Student: The target is the anti-sigma F factor antagonist from Bacillota: MDIATQIVGDILIVKLIGELDMHSVPGFRDKIIKVMDNNLLKHLVLNLKEVRFIDSSGLGAILGRYRYLNKKGGRVLLVGLKPQVAKIFKMAGILKIMKVYDSEKLAVQELDEGGLKNA

The starting minibinder is: MDELRRILKKLIEILAQHEGKVKKSFIQQLKKQAKGNKEDAEDAFYFAAFLIDNNNIPISDELRRDARRMLEIIED

This is the structural model for those sequences.
């Protein structure tokens, strides 16, 4: 699994390529925690367009990040799901708590508008 | 660790009793994770707790309190 990261304001954008399972989850978790803590980032955008498979380990890892960030007022947004991954997310109920966007730009825009309208 | 796995096992057993609400493959995967290392069990705990909540599966007040406390410990 390949991981690419990009920072926009207080948002970490993570692009994953491959499979998110018991073998790849440790690398995913370590990368996100280190980058977010070192940069005091608040929000996470997960680009899953090139993810072919996710198992319960992957779902648990994403939910762990969701819970951690939500406690701090942050959000986790998803970008792109292949049909087989979308089915898994829907069957697990993930899409009830995480919204899917067509592009990273749209997800970032949602976070900027949401954050600026709290006054 | 022993406490995390004890509570996780109870959650998985309850989920297994509600297969009509929760896919059997998820339960099988959770059982495998529960036997893994600490991080595997923690990931399973997040997902198992979410499945209980998302599907409105009834659990005792004691188990609910234990699960919430364990989630806070894992998140630290």
């Amino acid at each position: 699994m390949d991981i690419a990261t990009q920072i926009v304001g207080d948002i970490l954008i993570v692009k994953l390529i491959g499979e998110l399972d018991m073998h790849s989850v440790p690398g995913f978790r370590d990368k996100i925690i280190k980058v977010m803590d070192n940069n005091l980032l608040k929000h996470l955008v997960l680009n899953l367009k090139e993810v072919r498979f996710i198992d319960s380990s992957g779902l648990g890892a994403i939910l762990g990040r969701y819970r951690y960030l939500n406690k701090k007022g942050g959000r986790v947004l998803l970008v792109g799901l292949k049909p087989q991954v979308a089915k898994i997310f829907k069957m697990a109920g993930i899409l009830k708590i995480m919204k899917v966007y067509d592009s990273e730009k749209l997800a970032v825009q949602e976070l900027d508008e949401g954050g600026l309208k709290n006054a | 660790m022993d406490e995390l796995r004890r509570i996780l096992k109870k959650l998985i057993e309850i989920l297994a009793q509600h297969e009509g609400k929760v896919k059997k493959s998820f339960i099988q995967q959770l059982k495998k994770q529960a036997k893994g290392n600490k991080e595997d069990a923690e990931d399973a705990f997040y997902f198992a707790a979410f499945l209980i909540d998302n599907n409105n599966i009834p659990i005792s007040d004691e188990l609910r309190r234990d699960a919430r406390r364990m989630l806070e410990i894992i998140e630290d």

Tutor: Every structure and binding outcome here is a computed prediction, not a measurement.

Student: In the first round, do the binder swaps E75D and D76S gain or lose affinity?

Tutor: They gain predicted affinity and become the baseline. The shorter D75 keeps its salt bridges to target R67 and K71, and binder E72 now pairs with both as well. Position 76 has no steady contact before or after. Better charge pairing may explain the gain.

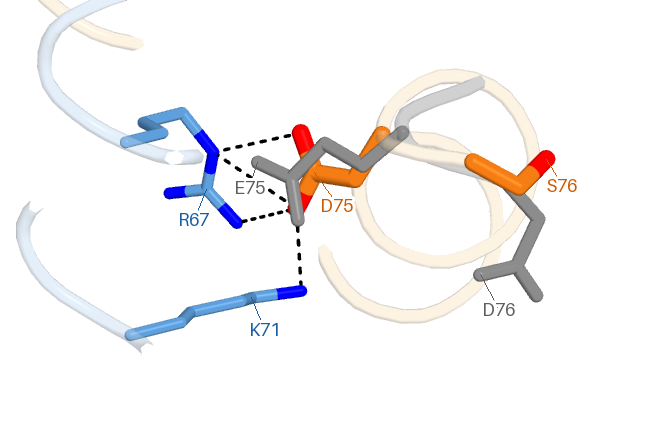
E75D and D76S near R67 and K71, with old side chains gray, new ones orange and target residues blue. In every panel, a dashed line is a polar contact in that particular model; only those that persist from model to model count as bonds in the text.

Student: How would you classify F50I with D75H: affinity-enhancing, affinity-reducing or neutral?

Tutor: Strongly affinity-reducing, as modelled. Binder F50 lies against target L63, G93, I94 and I97, while the smaller isoleucine reaches only L63 and G93. H75 also gives up the salt bridges, so both hydrophobic packing and charge pairing suffer.

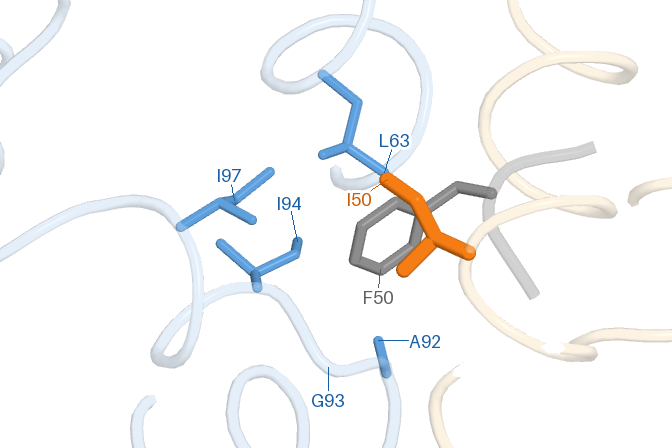
F50I beside target L63, G93, I94 and I97.

Student: Do Q29N and N54W make it a weaker binder?

Tutor: Yes, much weaker in the prediction. Binder N29 hydrogen-bonds to target S56, but loses glutamine's bond to that residue's backbone and its packing against D55 and S56. W54 adds target G93 to its K96 contact, apparently without compensating.

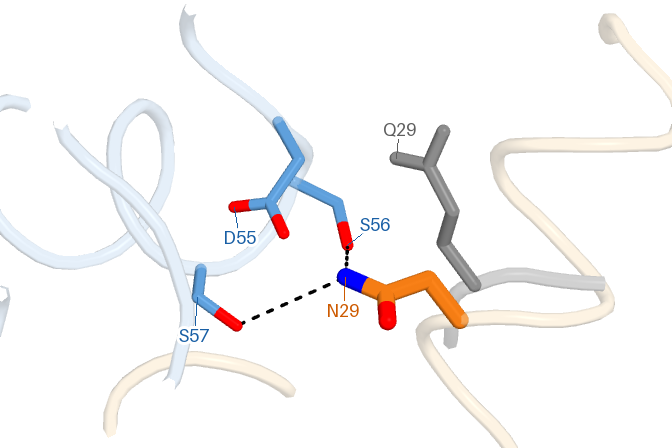
Q29N beside target D55, S56 and S57.

Student: Is affinity gained or lost with K32Q and E39I?

Tutor: Gained, by prediction, and this is the new baseline. Binder position 32 lets go of target M22, but I39 packs against P26 as well as R29, and binder E42 forms a salt bridge with R29. Isoleucine plausibly suits the nonpolar proline ring while the nearby acid handles the charge.

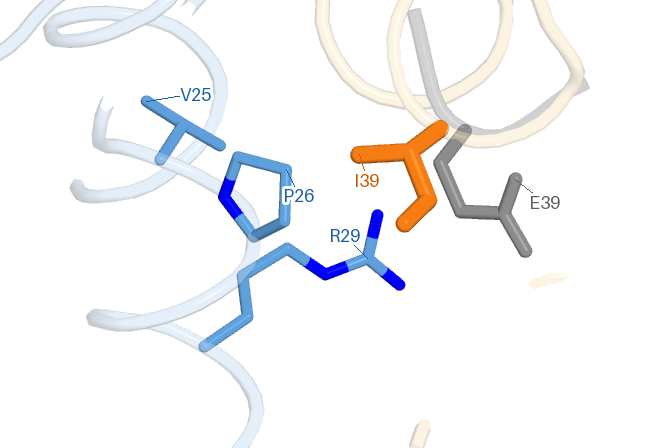
E39I beside target V25, P26 and R29.

Student: Which class fits L71A with S76T?

Tutor: Affinity-reducing, the prediction says. Binder A71 still touches target R67, and T76 keeps the backbone hydrogen bond to R65. Alanine offers less surface to arginine's long side chain, which may matter. Elsewhere, binder F26 loses target I88 and binder D40 loses M22.

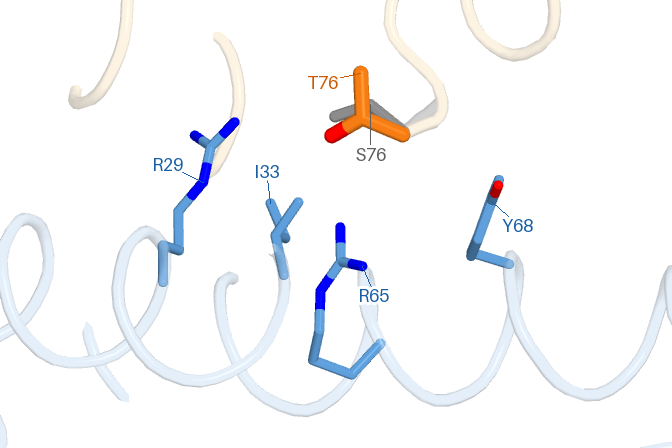
S76T near target R29, R65 and Y68.

Student: Is binding weaker with Q33M, Y46F and N54S?

Tutor: Yes, the computed loss is large. Binder M33 still rests on target S56 and S57 but cannot match glutamine's hydrogen bonds to them. F46 keeps target G64 and R67 but loses G60. S54 gains a backbone hydrogen bond to target K96. The lost polar bonds are a plausible cause, though the swaps cannot be separated.

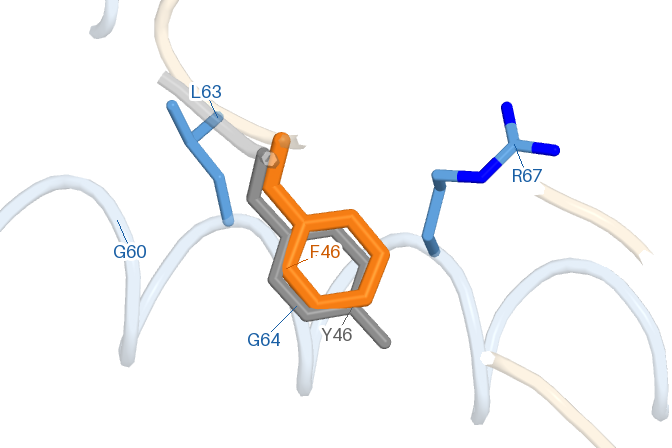
Y46F beside target G60, G64 and R67.

Student: Do N54W and E72G raise or lower affinity?

Tutor: They lower predicted affinity sharply, and the complex cannot be placed reliably, so the new contacts are unknown. Binder N54 only grazes target A92, G93 and K96, and tryptophan may be too bulky there. Glycine cannot make E72's salt bridges to target R67 and K71, and may loosen the binder's fourth helix.

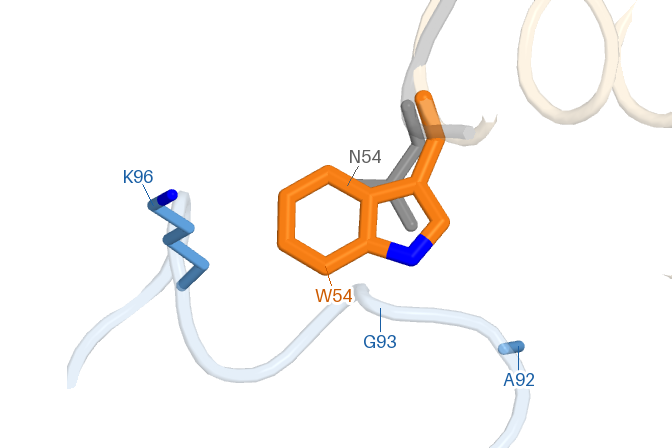
N54W near target A92, G93 and K96.

Student: How do you classify R5E with L71I?

Tutor: As strongly affinity-reducing in the model. Binder position 5 makes no steady contact either way. I71 hardly reaches target R67, where leucine packs, and binder E72 loses its bridge to that arginine. Branching near the backbone may fit poorly here.

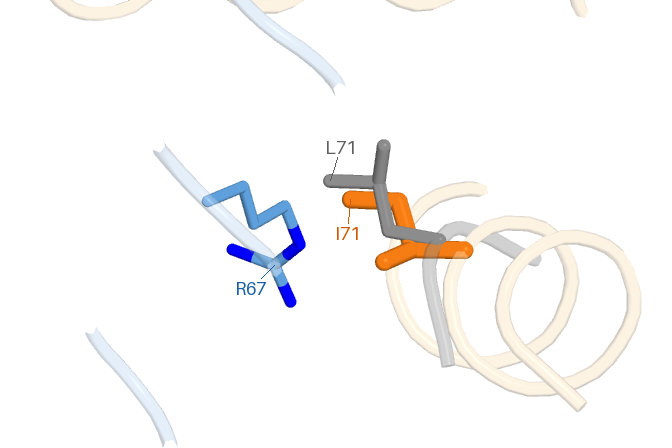
L71I beside target R67.

Student: Do F26V and L71R weaken binding?

Tutor: Yes, severely by prediction, with no trustworthy pose. Binder F26 covers target L59, I88, M91 and A92, a hydrophobic patch that valine is probably too small to span. R71 would also put a positive charge beside target R67.

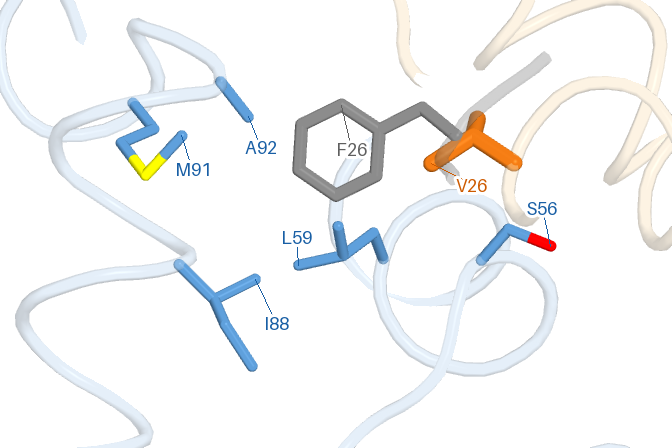
F26V near target L59, I88, M91 and A92.

Student: Is it a gain or a loss for E42G with F50V?

Tutor: A large predicted loss, and the binding arrangement is again uncertain. Glycine removes the binder acid that pairs with target R29, while valine presumably underfills the space F50 occupies by target L63, I94 and I97.

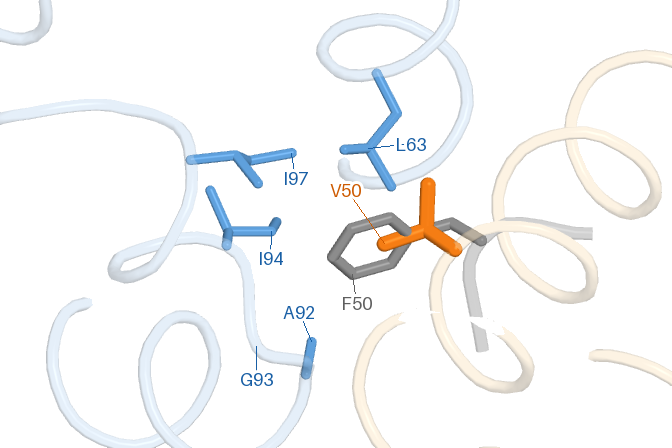
F50V near target L63, I94 and I97.

Student: What is the classification for D43S, A44N and E72D?

Tutor: Affinity-enhancing, as predicted, so they join the baseline. Binder S43 gives up a salt bridge to target R29 and sits against S57 and G60. Where alanine has no steady contact, N44 hydrogen-bonds to target S56 and S57. Binder Q33 trades S56 for target D55, and D72 keeps the bridges to R67 and K71. The rearranged hydrogen bonding may be the benefit, but no swap is tested alone.

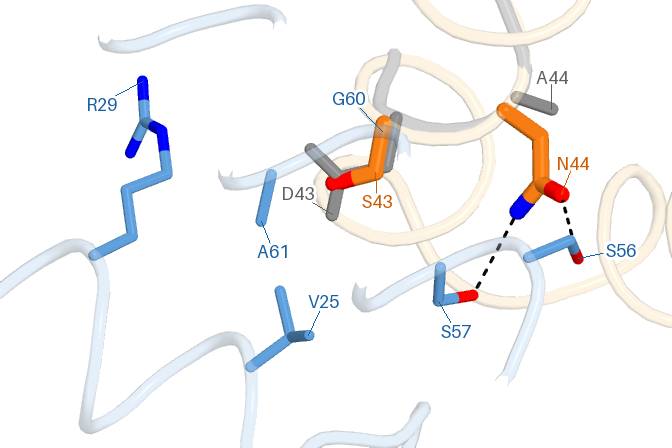
D43S and A44N near target R29, S56, S57 and G60.

Student: Do G36V and D40A give a weaker binder?

Tutor: No, predicted binding is about unchanged, and the baseline stays. Binder V36 picks up target M22 as position 40 releases it, leaving A40 just brushing S57. The changes may roughly cancel.

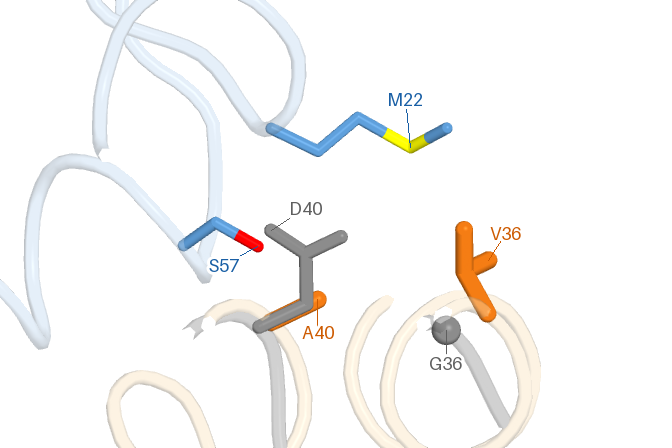
D40A and G36V near target M22 and S57.

Student: Does affinity rise or fall with I39D and L71Q?

Tutor: It is expected to fall steeply. Binder D39 still touches target P26, and Q71 still touches R67, so these contacts alone do not explain it. Both swaps put polar groups where hydrocarbon does the packing, which may be the cost.

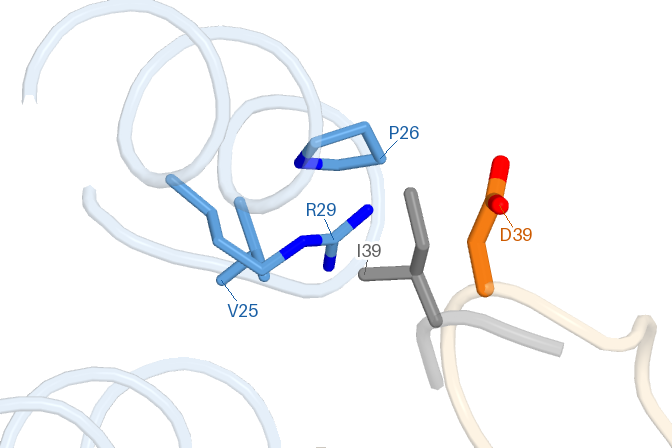
I39D beside target V25, P26 and R29.

Student: Are I27V, F47L and D75E enhancing, reducing or neutral together?

Tutor: Reducing, for computed affinity. Binder L47 keeps target S56 and L59 but loses A92, which binder L51 picks up. E75 keeps its salt bridges but no longer packs against target R67, and position 27 stays off the interface. Leucine may fill the site less well than an aromatic ring.

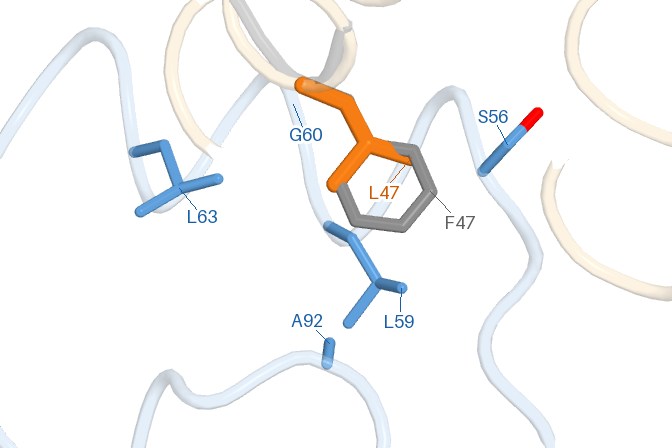
F47L beside target S56, L59 and A92.

Student: Is the binder weaker with Q33R and F47I?

Tutor: Yes, it is predicted to be weaker. Binder R33 forms a salt bridge with target D55 but loses the hydrogen bond to S57. I47 gains target G60 and L63 while losing A92. Elsewhere, binder F26 slips off target I88 and A92, and binder E42 parts from R29, so the new contacts may come with a poorer overall fit.

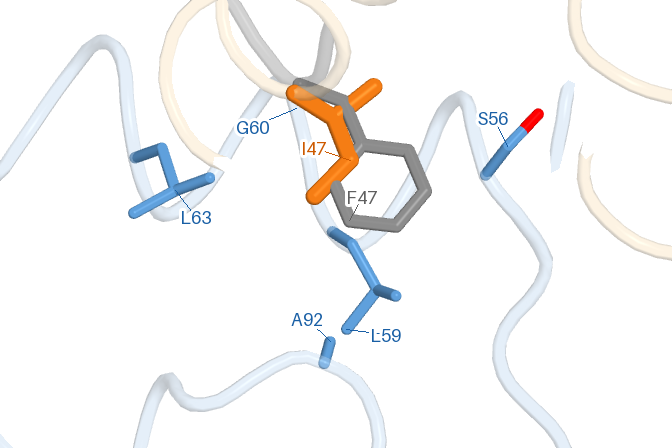
F47I beside target L59, G60, L63 and A92.

Student: Do L71W and S76D gain or lose affinity?

Tutor: They lose a great deal of predicted affinity. Binder W71 touches target R67, but binder Y46 and D75 stop packing against it, which suggests crowding. D76 also loses serine's hydrogen bond to target R29 and its backbone bond to R65.

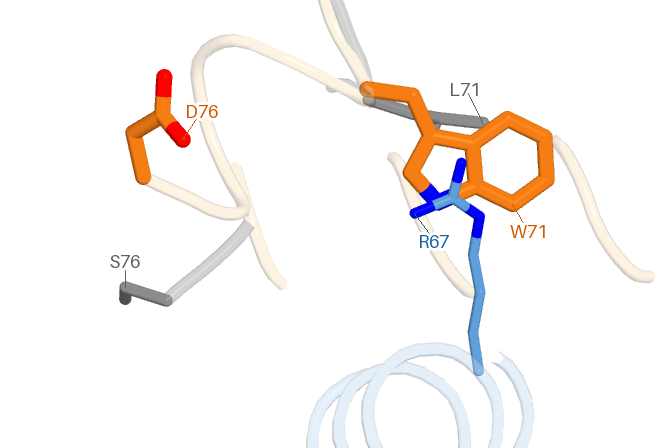
S76D and L71W with target R67, the old binder laid onto the new pose.

Student: Which category do F26L and L30F fall into?

Tutor: Strongly affinity-reducing, as computed. Binder L26 makes no steady contact, abandoning target I88, M91 and A92. F30 only skims target S56, as leucine does, so the ring added there does not replace the one removed.

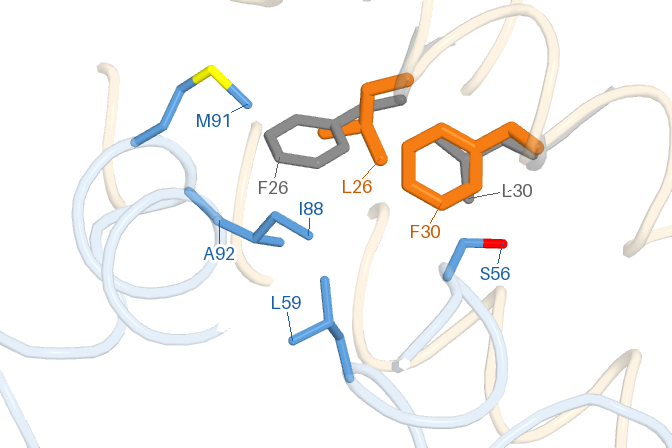
F26L and L30F near target S56, I88, M91 and A92.

Student: Do S43D, F50D and N54S make binding weaker?

Tutor: Yes, far weaker by prediction. Binder D43 restores the salt bridge to target R29, and S54 makes a backbone hydrogen bond to K96. But D50 keeps only target L63, losing G93, I94 and I97. A charge in that hydrophobic patch probably outweighs the additions.

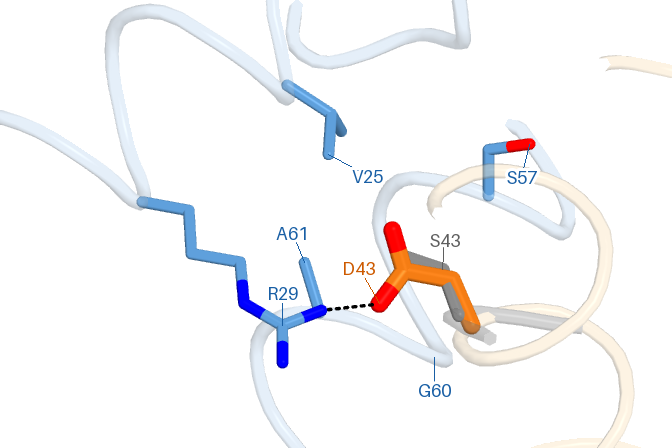
S43D beside target R29, S57, G60 and A61.

Student: Which design is best overall?

Tutor: The baseline carrying K32Q, E39I, D43S, A44N, E72D, E75D and D76S. It is predicted to bind far better than the start, with a confidently modelled interface.

Its sequence is: MDELRRILKKLIEILAQHEGKVKKSFIQQLKQQAKGNKIDAESNFYFAAFLIDNNNIPISDELRRDARRMLDIIDS

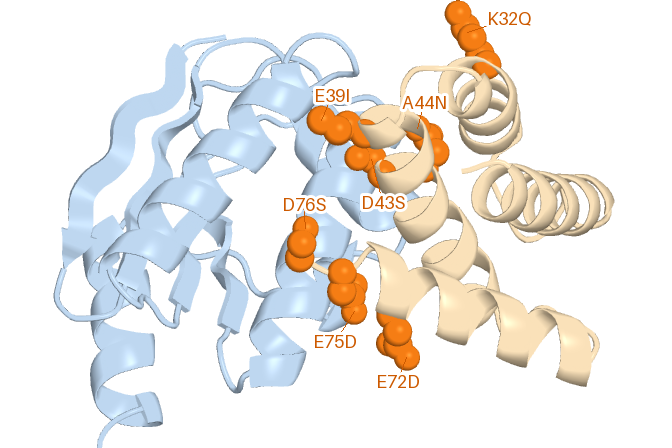
The final complex, with the target pale blue, the binder pale orange and side chains that differ from the start as orange spheres.

Student: What does this target want from a binder?

Tutor: The swaps all come in groups, so single-position lessons are inferences. The predictions favor phenylalanine at binder positions 26, 47 and 50, covering the target's hydrophobic surface around L59, L63, I88, M91, A92, I94 and I97, with Y46 against G60, G64 and R67.

They also favor binder amides at 29, 33 and 44 to hydrogen-bond around target D55, S56 and S57, with a small serine at 43. Binder I39 suits target P26, and E42 pairs with R29. At the binder's tail, L71 packs against target R67, acids at 72 and 75 pair with R67 and K71, and S76 bonds to R29 and R65.

Avoid shrinking the phenylalanines, putting charge at 50, or removing the acids at 42, 72 and 75. Every variant that replaces L71 or N54 is also predicted to bind worse, while 36 and 40 tolerate the paired change tried.